Biochemist: The target is a bacterial recombinase, possibly just one domain of it: MAKKPNKATKELYKKAVNFGCVVCKLHMGVYTEPCIHHLTGAGMGKKSDKIIPLCHTHHQGIEGIHHIGTKKWEKKFGSQSDLAQYFLAQD

The starting nanobody, numbered sequentially along its chain, is: QVQLVESGGGSVQAGGSLRLSCAASGSIARFLYVGWFRQAPGKEREGVAALNIVGRSTYYADSVKGRFTVSLDNAKNTVYLQMNSLKPEDTALYYCAAVRGPVPRPDNPSEYEYWGQGTQVTVSA

In silico complex, binder last:
């Protein structure tokens, strides 16, 4: 059965959709419809609930973190941690 | 209702050093740029240094390159301006400023949304 998000997670996802792709916002100042990207965290038993909203291009597409790899992507667009902290701090 | 508070200003002789601090009342991570600006009496406010919080790129005015360094301490929610080899020409009221989104000229004071009250730096010959 699919895991249902709690109230806080639903609010975070609404915030992410309203914000748009963080890369498009920060580099071009525009809104692009996002997917939810969960930050990959290293660690035993540690799960990251940190998210950043990414459009298809920057998530899985030609410039995407899942396409070009984490190191290349972060060199180009900023660390996932910095992007997540920035996104989370927005109203 | 974001407040920026500068500190670390004071008087120093030429060749000396000072470190300015800019503390934010909320999370500094909410900003894309934090910049340092200065205004001497009778002059226009000018950009001194700026830091992109996400990409960590920096800007420096030509007059301060090699002498001033901007940095971020996320844990302390604070941006610093390390000022070395100070000259009398650096005497000014120094402001911290911040903006949440991308701007075409992060060295231009008109791009910034939030401003501190300023901290005085005086460099005597």
């Amino acid at each position: 059965m699919a895991k249902k998000p709690n109230k806080a997670t639903k609010e975070l996802y609404k915030k992410a959709v309203n914000f748009g792709c963080v890369v498009c916002k920060l580099h071009m100042g525009v809104y692009t419809e996002p997917c939810i990207h969960h930050l990959t965290g290293a660690g035993m038993g540690k799960k990251s609930d940190k998210i950043i909203p990414l459009c298809h291009t920057h998530h899985q597409g030609i410039e995407g973190i899942h396409h070009i790899g984490t190191k290349k992507w972060e060199k180009k667009f900023g660390s996932q941690s910095d992007l997540a902290q920035y996104f989370l701090a927005q109203d | 209702q974001v407040q920026l508070v500068e500190s670390g200003g004071g008087s120093v002789q030429a060749g000396g050093s000072l470190r300015l601090s800019c503390a934010a009342s909320g999370s500094i991570a909410r900003f894309l740029y934090v910049g340092w600006f200065r205004q001497a009496p009778g002059k226009e406010r000018e950009g001194v240094a700026a830091l992109n919080i996400v990409g960590r790129s920096t800007y420096y005015a030509d007059s301060v390159k090699g002498r001033f360094t901007v940095s971020l301490d996320n844990a302390k929610n604070t941006v610093y301006l390390q000022m070395n080899s100070l000259k009398p020409e650096d005497t000014a009221l120094y402001y911290c400023a911040a903006v949440r989104g991308p701007v075409p000229r992060p060295d231009n004071p008109s791009e910034y949304e939030y401003w501190g009250q300023g901290t005085q730096v005086t460099v005597s010959a």

Where do they meet?

Structural biologist: On a mostly helical patch of the target, comprising K25 to H27, K75 to F77 and the stretch from D82 to A89, with loop residues such as Q90 alongside. Every structure and binding outcome here is predicted, not measured. Each step is compared with the template, the best design so far.

Biochemist: The binder's V34, in CDR1, has no stable contact with the target. Would V34M hurt binding?

Structural biologist: No, it is predicted to have no real effect. Methionine makes no steady contact either, and the template stays.

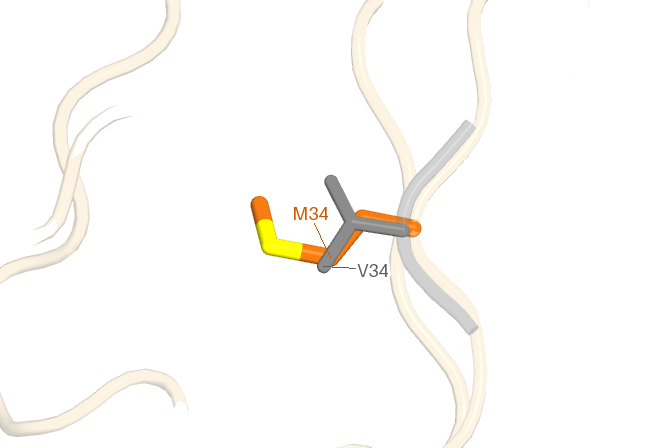
V34M, with no target residue near enough to draw; close-ups show old side chains in gray, new ones in orange and target residues in blue. In every panel, a dashed line is a polar contact in that particular model; the text follows the consensus of the predictions, so the two can differ.

Biochemist: A29 in CDR1 rests against the target's Q85, and V54 in CDR2 against its L26, L83 and Y86. Is A29L+V54T worth pursuing?

Structural biologist: No, predicted binding is worse, with no reliable placement. Threonine may put a hydroxyl into a hydrophobic cluster, but leucine could also be responsible.

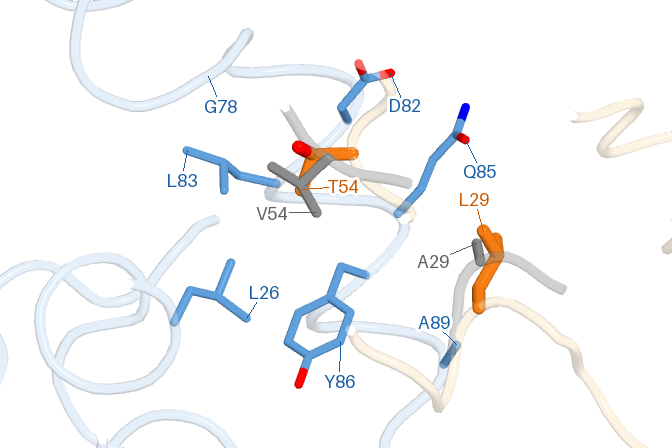
A29L+V54T, with target residues including L26, L83, Q85 and Y86.

Biochemist: R30 in CDR1 lies against the target's A89 and has a backbone hydrogen bond to Q90. G101 in CDR3 just grazes Y86. What is the impact of R30Y+G101L?

Structural biologist: Predicted binding strength increases, and this becomes the template. Y30 keeps arginine's contacts, L101 leans on the target's K25, and the binder's R100 gains a hydrogen bond to Q90. Leucine plausibly covers lysine's hydrocarbon stem, though the mutations can't be credited separately.

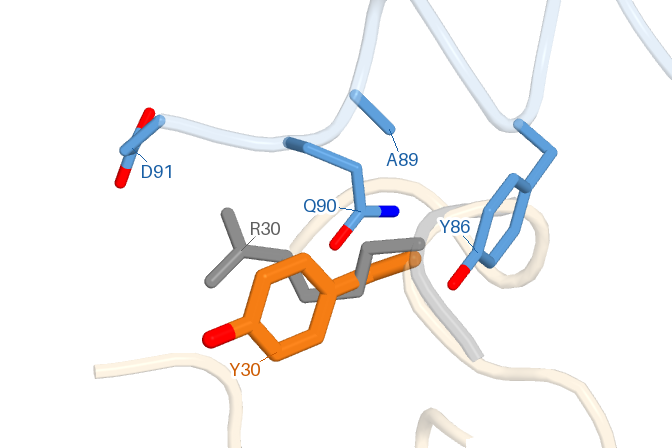
R30Y beside the target's Y86, A89, Q90 and D91.

Biochemist: Y30 now holds those A89 and Q90 contacts, while its neighbor F31 skims the target's Y86. What does Y30W+F31R do to complex formation?

Structural biologist: It is predicted to be strongly disfavored, with no dependable pose. Tryptophan may be too bulky, or arginine may disturb a loop that phenylalanine supports.

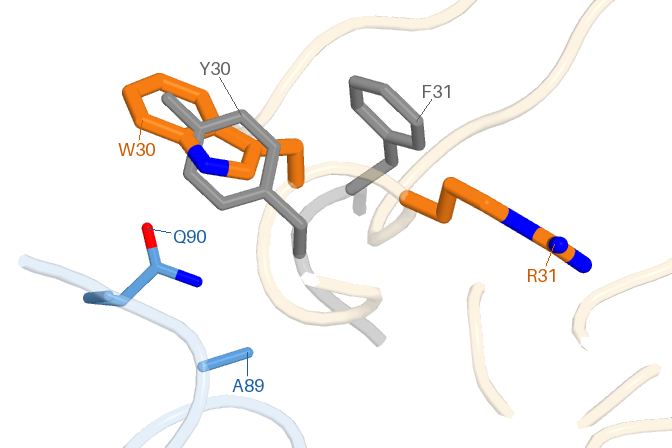
Y30W+F31R overlaid on the template's pose, near the target's A89 and Q90.

Biochemist: R100 in CDR3 has a backbone hydrogen bond to the target's Y86, plus that bond to Q90. Does R100S make the binder less sticky?

Structural biologist: Yes, far less in the prediction, and its position becomes uncertain. Serine probably lacks the reach to replace arginine.

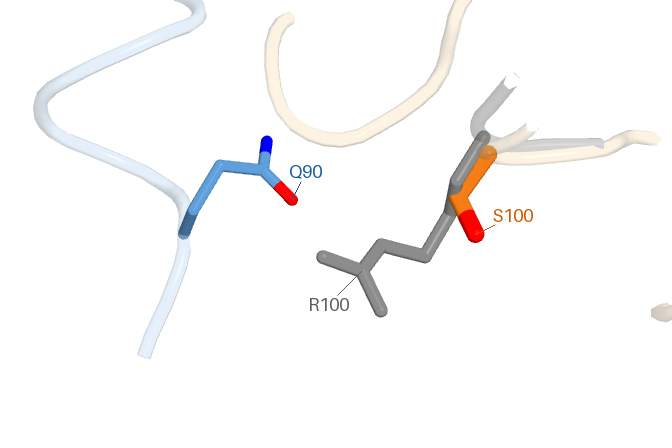
R100S overlaid on the template's pose, near the target's Q90.

Biochemist: R56 in CDR2 forms a salt bridge with the target's D82. Is binding preserved, improved or reduced after R56Y?

Structural biologist: Greatly reduced, as modelled, with no trustworthy pose. Neutral tyrosine cannot supply the charge pairing, which suggests that the bridge is an anchor.

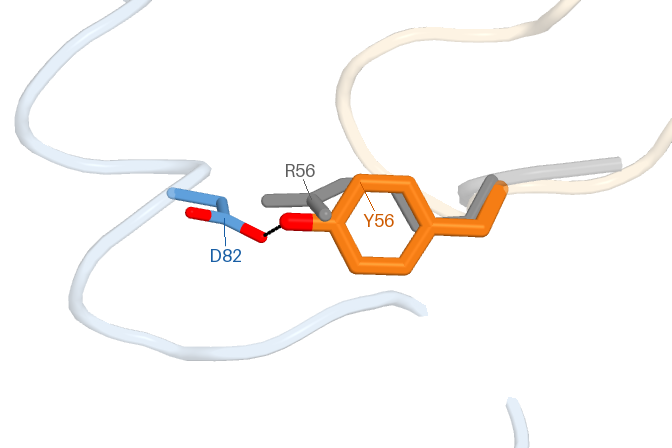
R56Y beside the target's D82.

Biochemist: S27 in CDR1 brushes the target's A89, and V54 sits among L26, L83 and Y86. Would S27L+V54F hurt?

Structural biologist: Yes, it is predicted to hurt badly, leaving the docking unresolved. Phenylalanine may overfill the space that valine fits, although S27L could contribute.

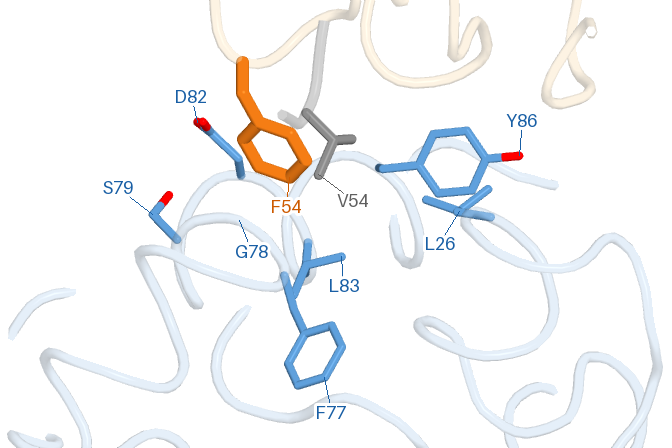
V54F overlaid on the template's pose, among target residues including L26, F77, L83 and Y86.

Biochemist: P102 in CDR3 sits against the target's L26. Is P102K worth pursuing?

Structural biologist: No, it is expected to bind worse. Lysine finds no lasting contact, and L101 loses the target's K25. Proline's ring probably both fits L26 and holds the loop in shape.

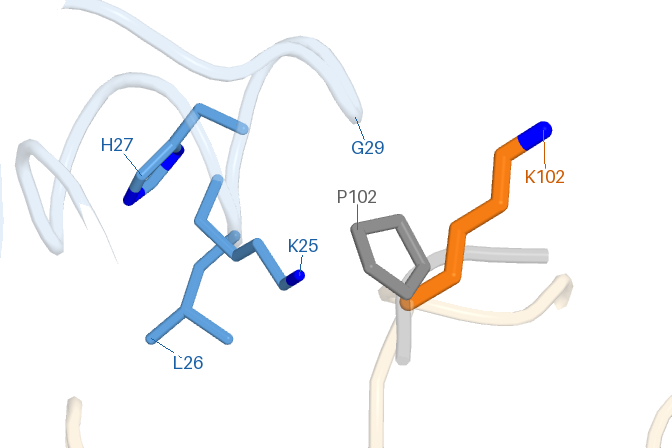
P102K near the target's K25, L26, H27 and G29.

Biochemist: L101 and P102 cover the target's K25 and L26. How does L101G+P102G affect binding strength?

Structural biologist: The computed strength decreases. G101 has no stable contact and G102 hardly reaches L26. Two glycines remove nonpolar surface and probably loosen the loop.

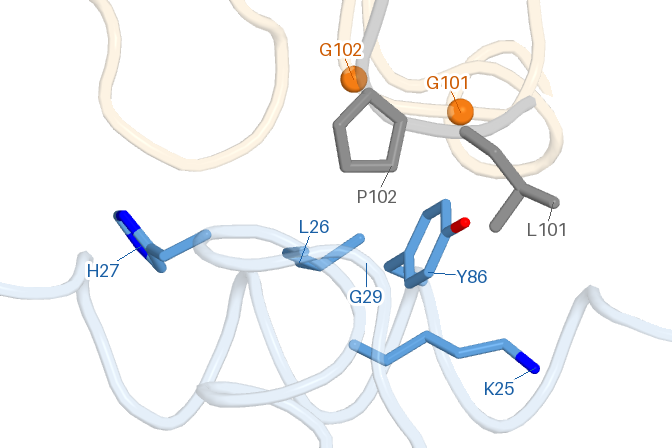
L101G+P102G, with target residues including K25, L26 and Y86.

Biochemist: Back to R100, bonded to the target's Y86 and Q90. What is the outlook for the complex with R100Y?

Structural biologist: Its formation is predicted to be heavily disfavored, and no convincing pose emerges. Neither a small nor a large polar residue substitutes, so arginine's flexible length or its charge seems to matter.

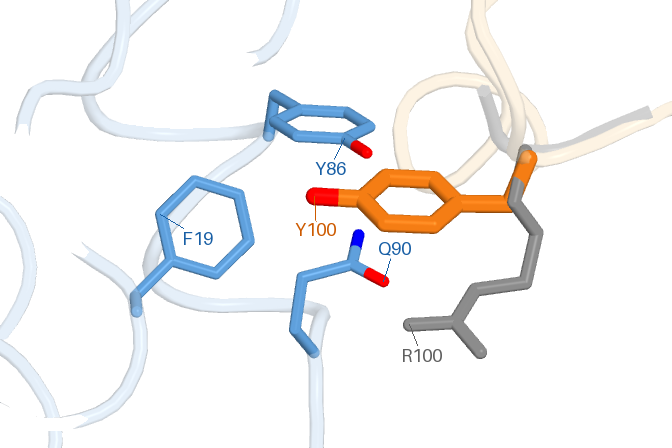
R100Y overlaid on the template's pose, near the target's F19, Y86 and Q90.

Biochemist: F31 only skims the target's Y86, and L101 leans on K25. Is F31V+L101Q less sticky?

Structural biologist: Yes, much less by prediction, with no settled placement. Glutamine may suit lysine's stem poorly, or CDR1 may need the ring at 31. Either could explain it.

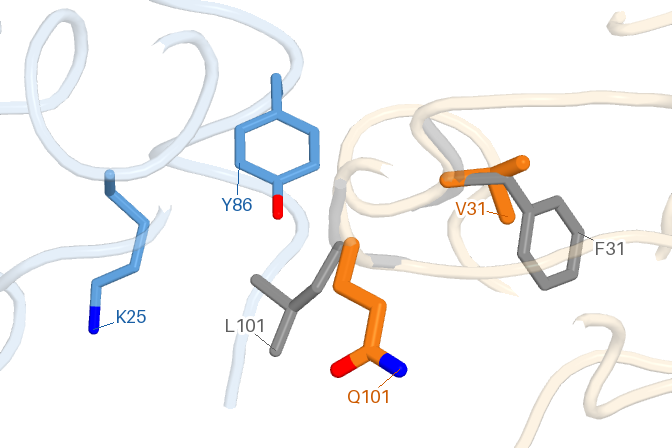
F31V+L101Q overlaid on the template's pose, near the target's K25 and Y86.

Biochemist: And F31Y alone, at that same light contact with Y86? Is binding preserved, improved or reduced?

Structural biologist: Preserved, as predicted, so the template stays. Tyrosine also grazes Y86, though the binder's R100 loses its bond to Q90. The result fits a need for an aromatic ring here without proving it.

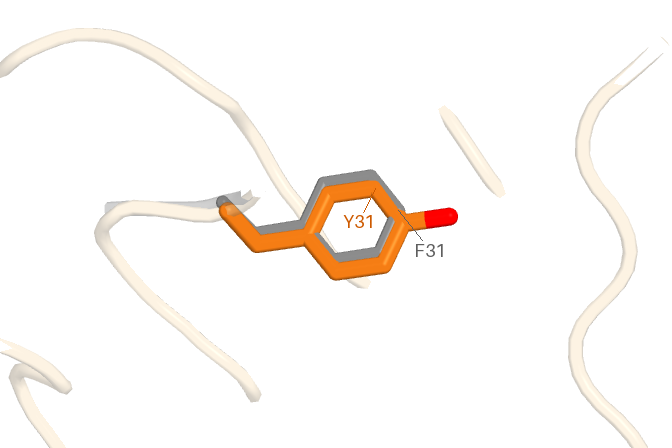
F31Y, with no target residue close enough to be drawn.

Biochemist: Would P102L, replacing the proline against the target's L26, hurt binding?

Structural biologist: Yes, it is predicted to hurt. Leucine makes only glancing contact with L26 and H27. Hydrophobicity alone seems insufficient, pointing again to proline's shape and stiffness.

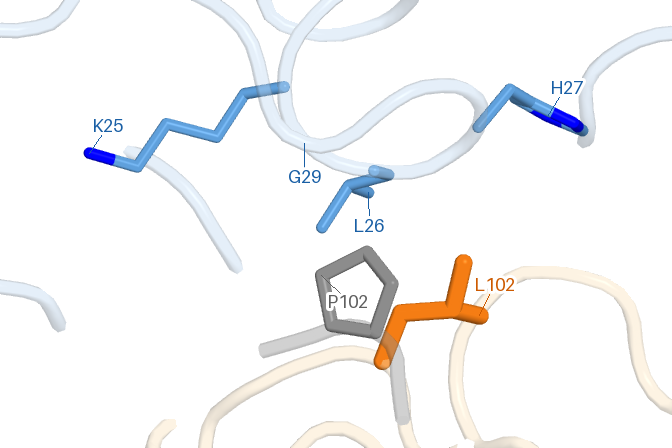
P102L near the target's K25, L26, H27 and G29.

Biochemist: Y30 lies against the target's A89, with its backbone bond to Q90. Is Y30V worth pursuing?

Structural biologist: No, modelled binding is worse. Valine keeps both contacts, while R100 loses its bond to Q90. But F31Y loses that bond at no apparent cost, so the contacts don't fully explain this.

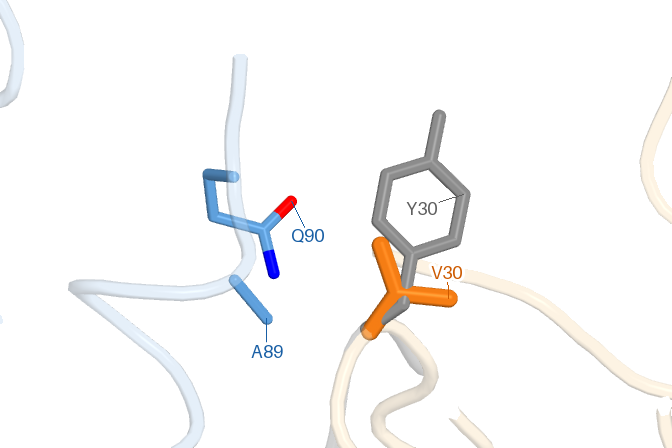
Y30V beside the target's A89 and Q90.

Biochemist: G55 in CDR2 has no consistent target contact. What is the impact of G55M?

Structural biologist: Binding strength is predicted to increase, making this the template. Methionine settles against the target's H27 and F77, and the binder's Y30 adds contact with Q90. A flexible nonpolar chain likely covers ring surfaces that glycine leaves bare.

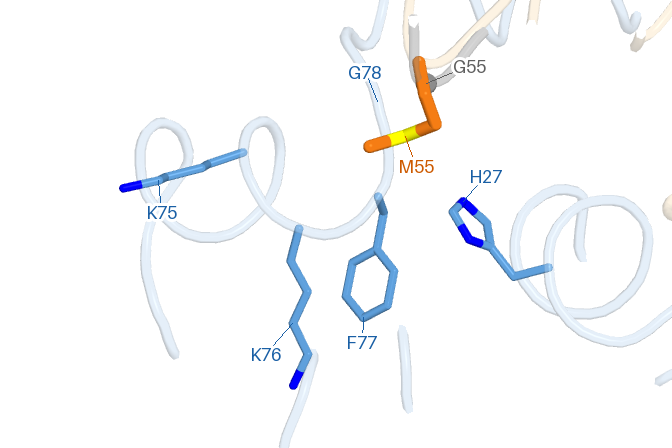
G55M near the target's H27, K75, K76, F77 and G78.

Biochemist: M55 now meets the target's H27 and F77, and R56 pairs with D82. How does the complex fare with M55R+R56M?

Structural biologist: It is predicted to be strongly disfavored. R55 keeps H27 and hydrogen-bonds to the backbone of the target's K76, and the binder's A29 gains a backbone bond to Q90. But the F77 contact goes, and M56 holds nothing steadily. As with R56Y, the salt bridge is lost, so the charge's location probably matters.

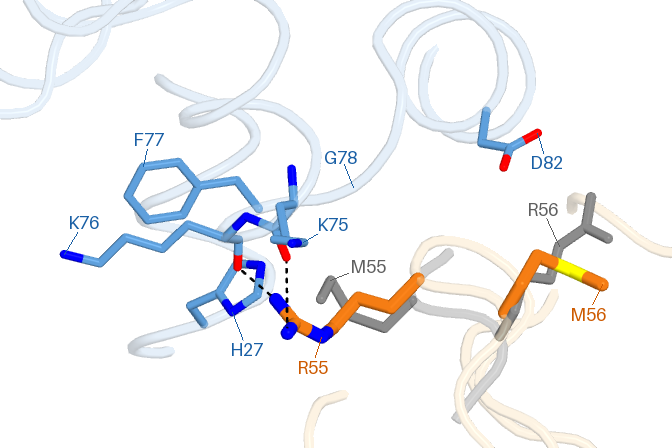
M55R+R56M, with target residues including H27, K76, F77 and D82.

Biochemist: The template's A29 rests against the target's Q85. Does A29Y make the binder less sticky?

Structural biologist: No, it is predicted to be stickier, and it is kept. Y29 lies along the target's D82, Q85 and Y86, hydrogen-bonds to D82 and has a backbone bond to Q90. Tyrosine probably suits this helix by combining a broad ring with a hydroxyl for the acid.

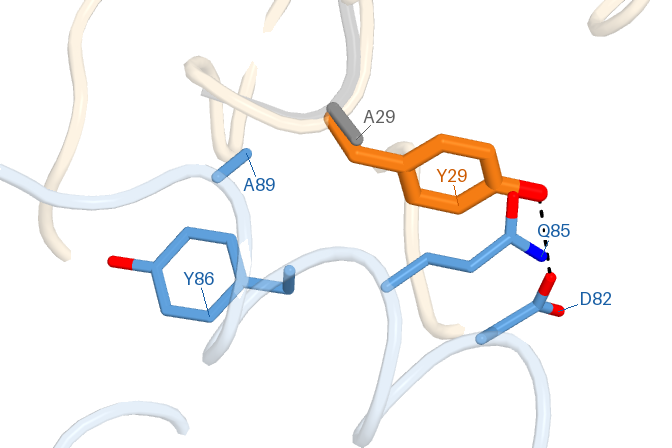
A29Y beside the target's D82, Q85, Y86 and A89.

Biochemist: Which design is best overall?

Structural biologist: The one carrying A29Y+R30Y+G55M+G101L, with a confidently modelled interface and far better predicted binding than the start: QVQLVESGGGSVQAGGSLRLSCAASGSIYYFLYVGWFRQAPGKEREGVAALNIVMRSTYYADSVKGRFTVSLDNAKNTVYLQMNSLKPEDTALYYCAAVRLPVPRPDNPSEYEYWGQGTQVTVSA

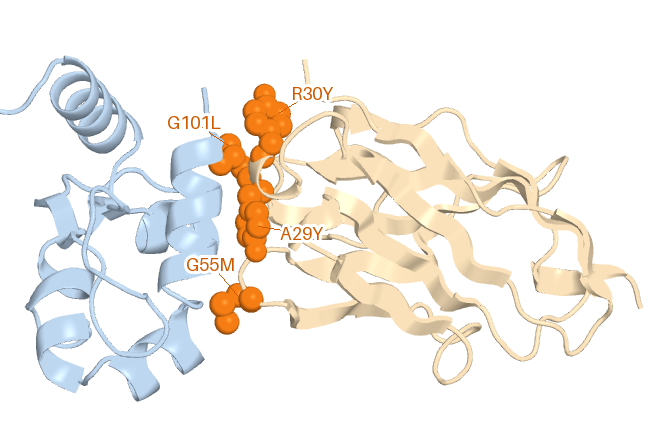
The final complex, with the target pale blue, the binder pale orange and side chains that differ from the start as orange spheres.

Biochemist: So what does this target want from a binder?

Structural biologist: The predictions favor nonpolar contacts framed by polar anchors. In CDR1, that means tyrosine at 29 for the target's D82, Q85 and Y86, tyrosine at 30 with its backbone bond to Q90, and probably an aromatic at 31. L32 and compact V54 meet the target's L26, with V54 also reaching L83 and Y86, while M55 covers H27 and F77. Arginine is favored at 56 for D82 and at 100 for Y86 and Q90. L101 and P102 cover K25 and L26.

The predictions argue against replacing either arginine or that proline, or shrinking Y30 to valine. Polar or bulky residues at 54 and non-aromatics at 31 also look risky, though that evidence comes only from paired mutations.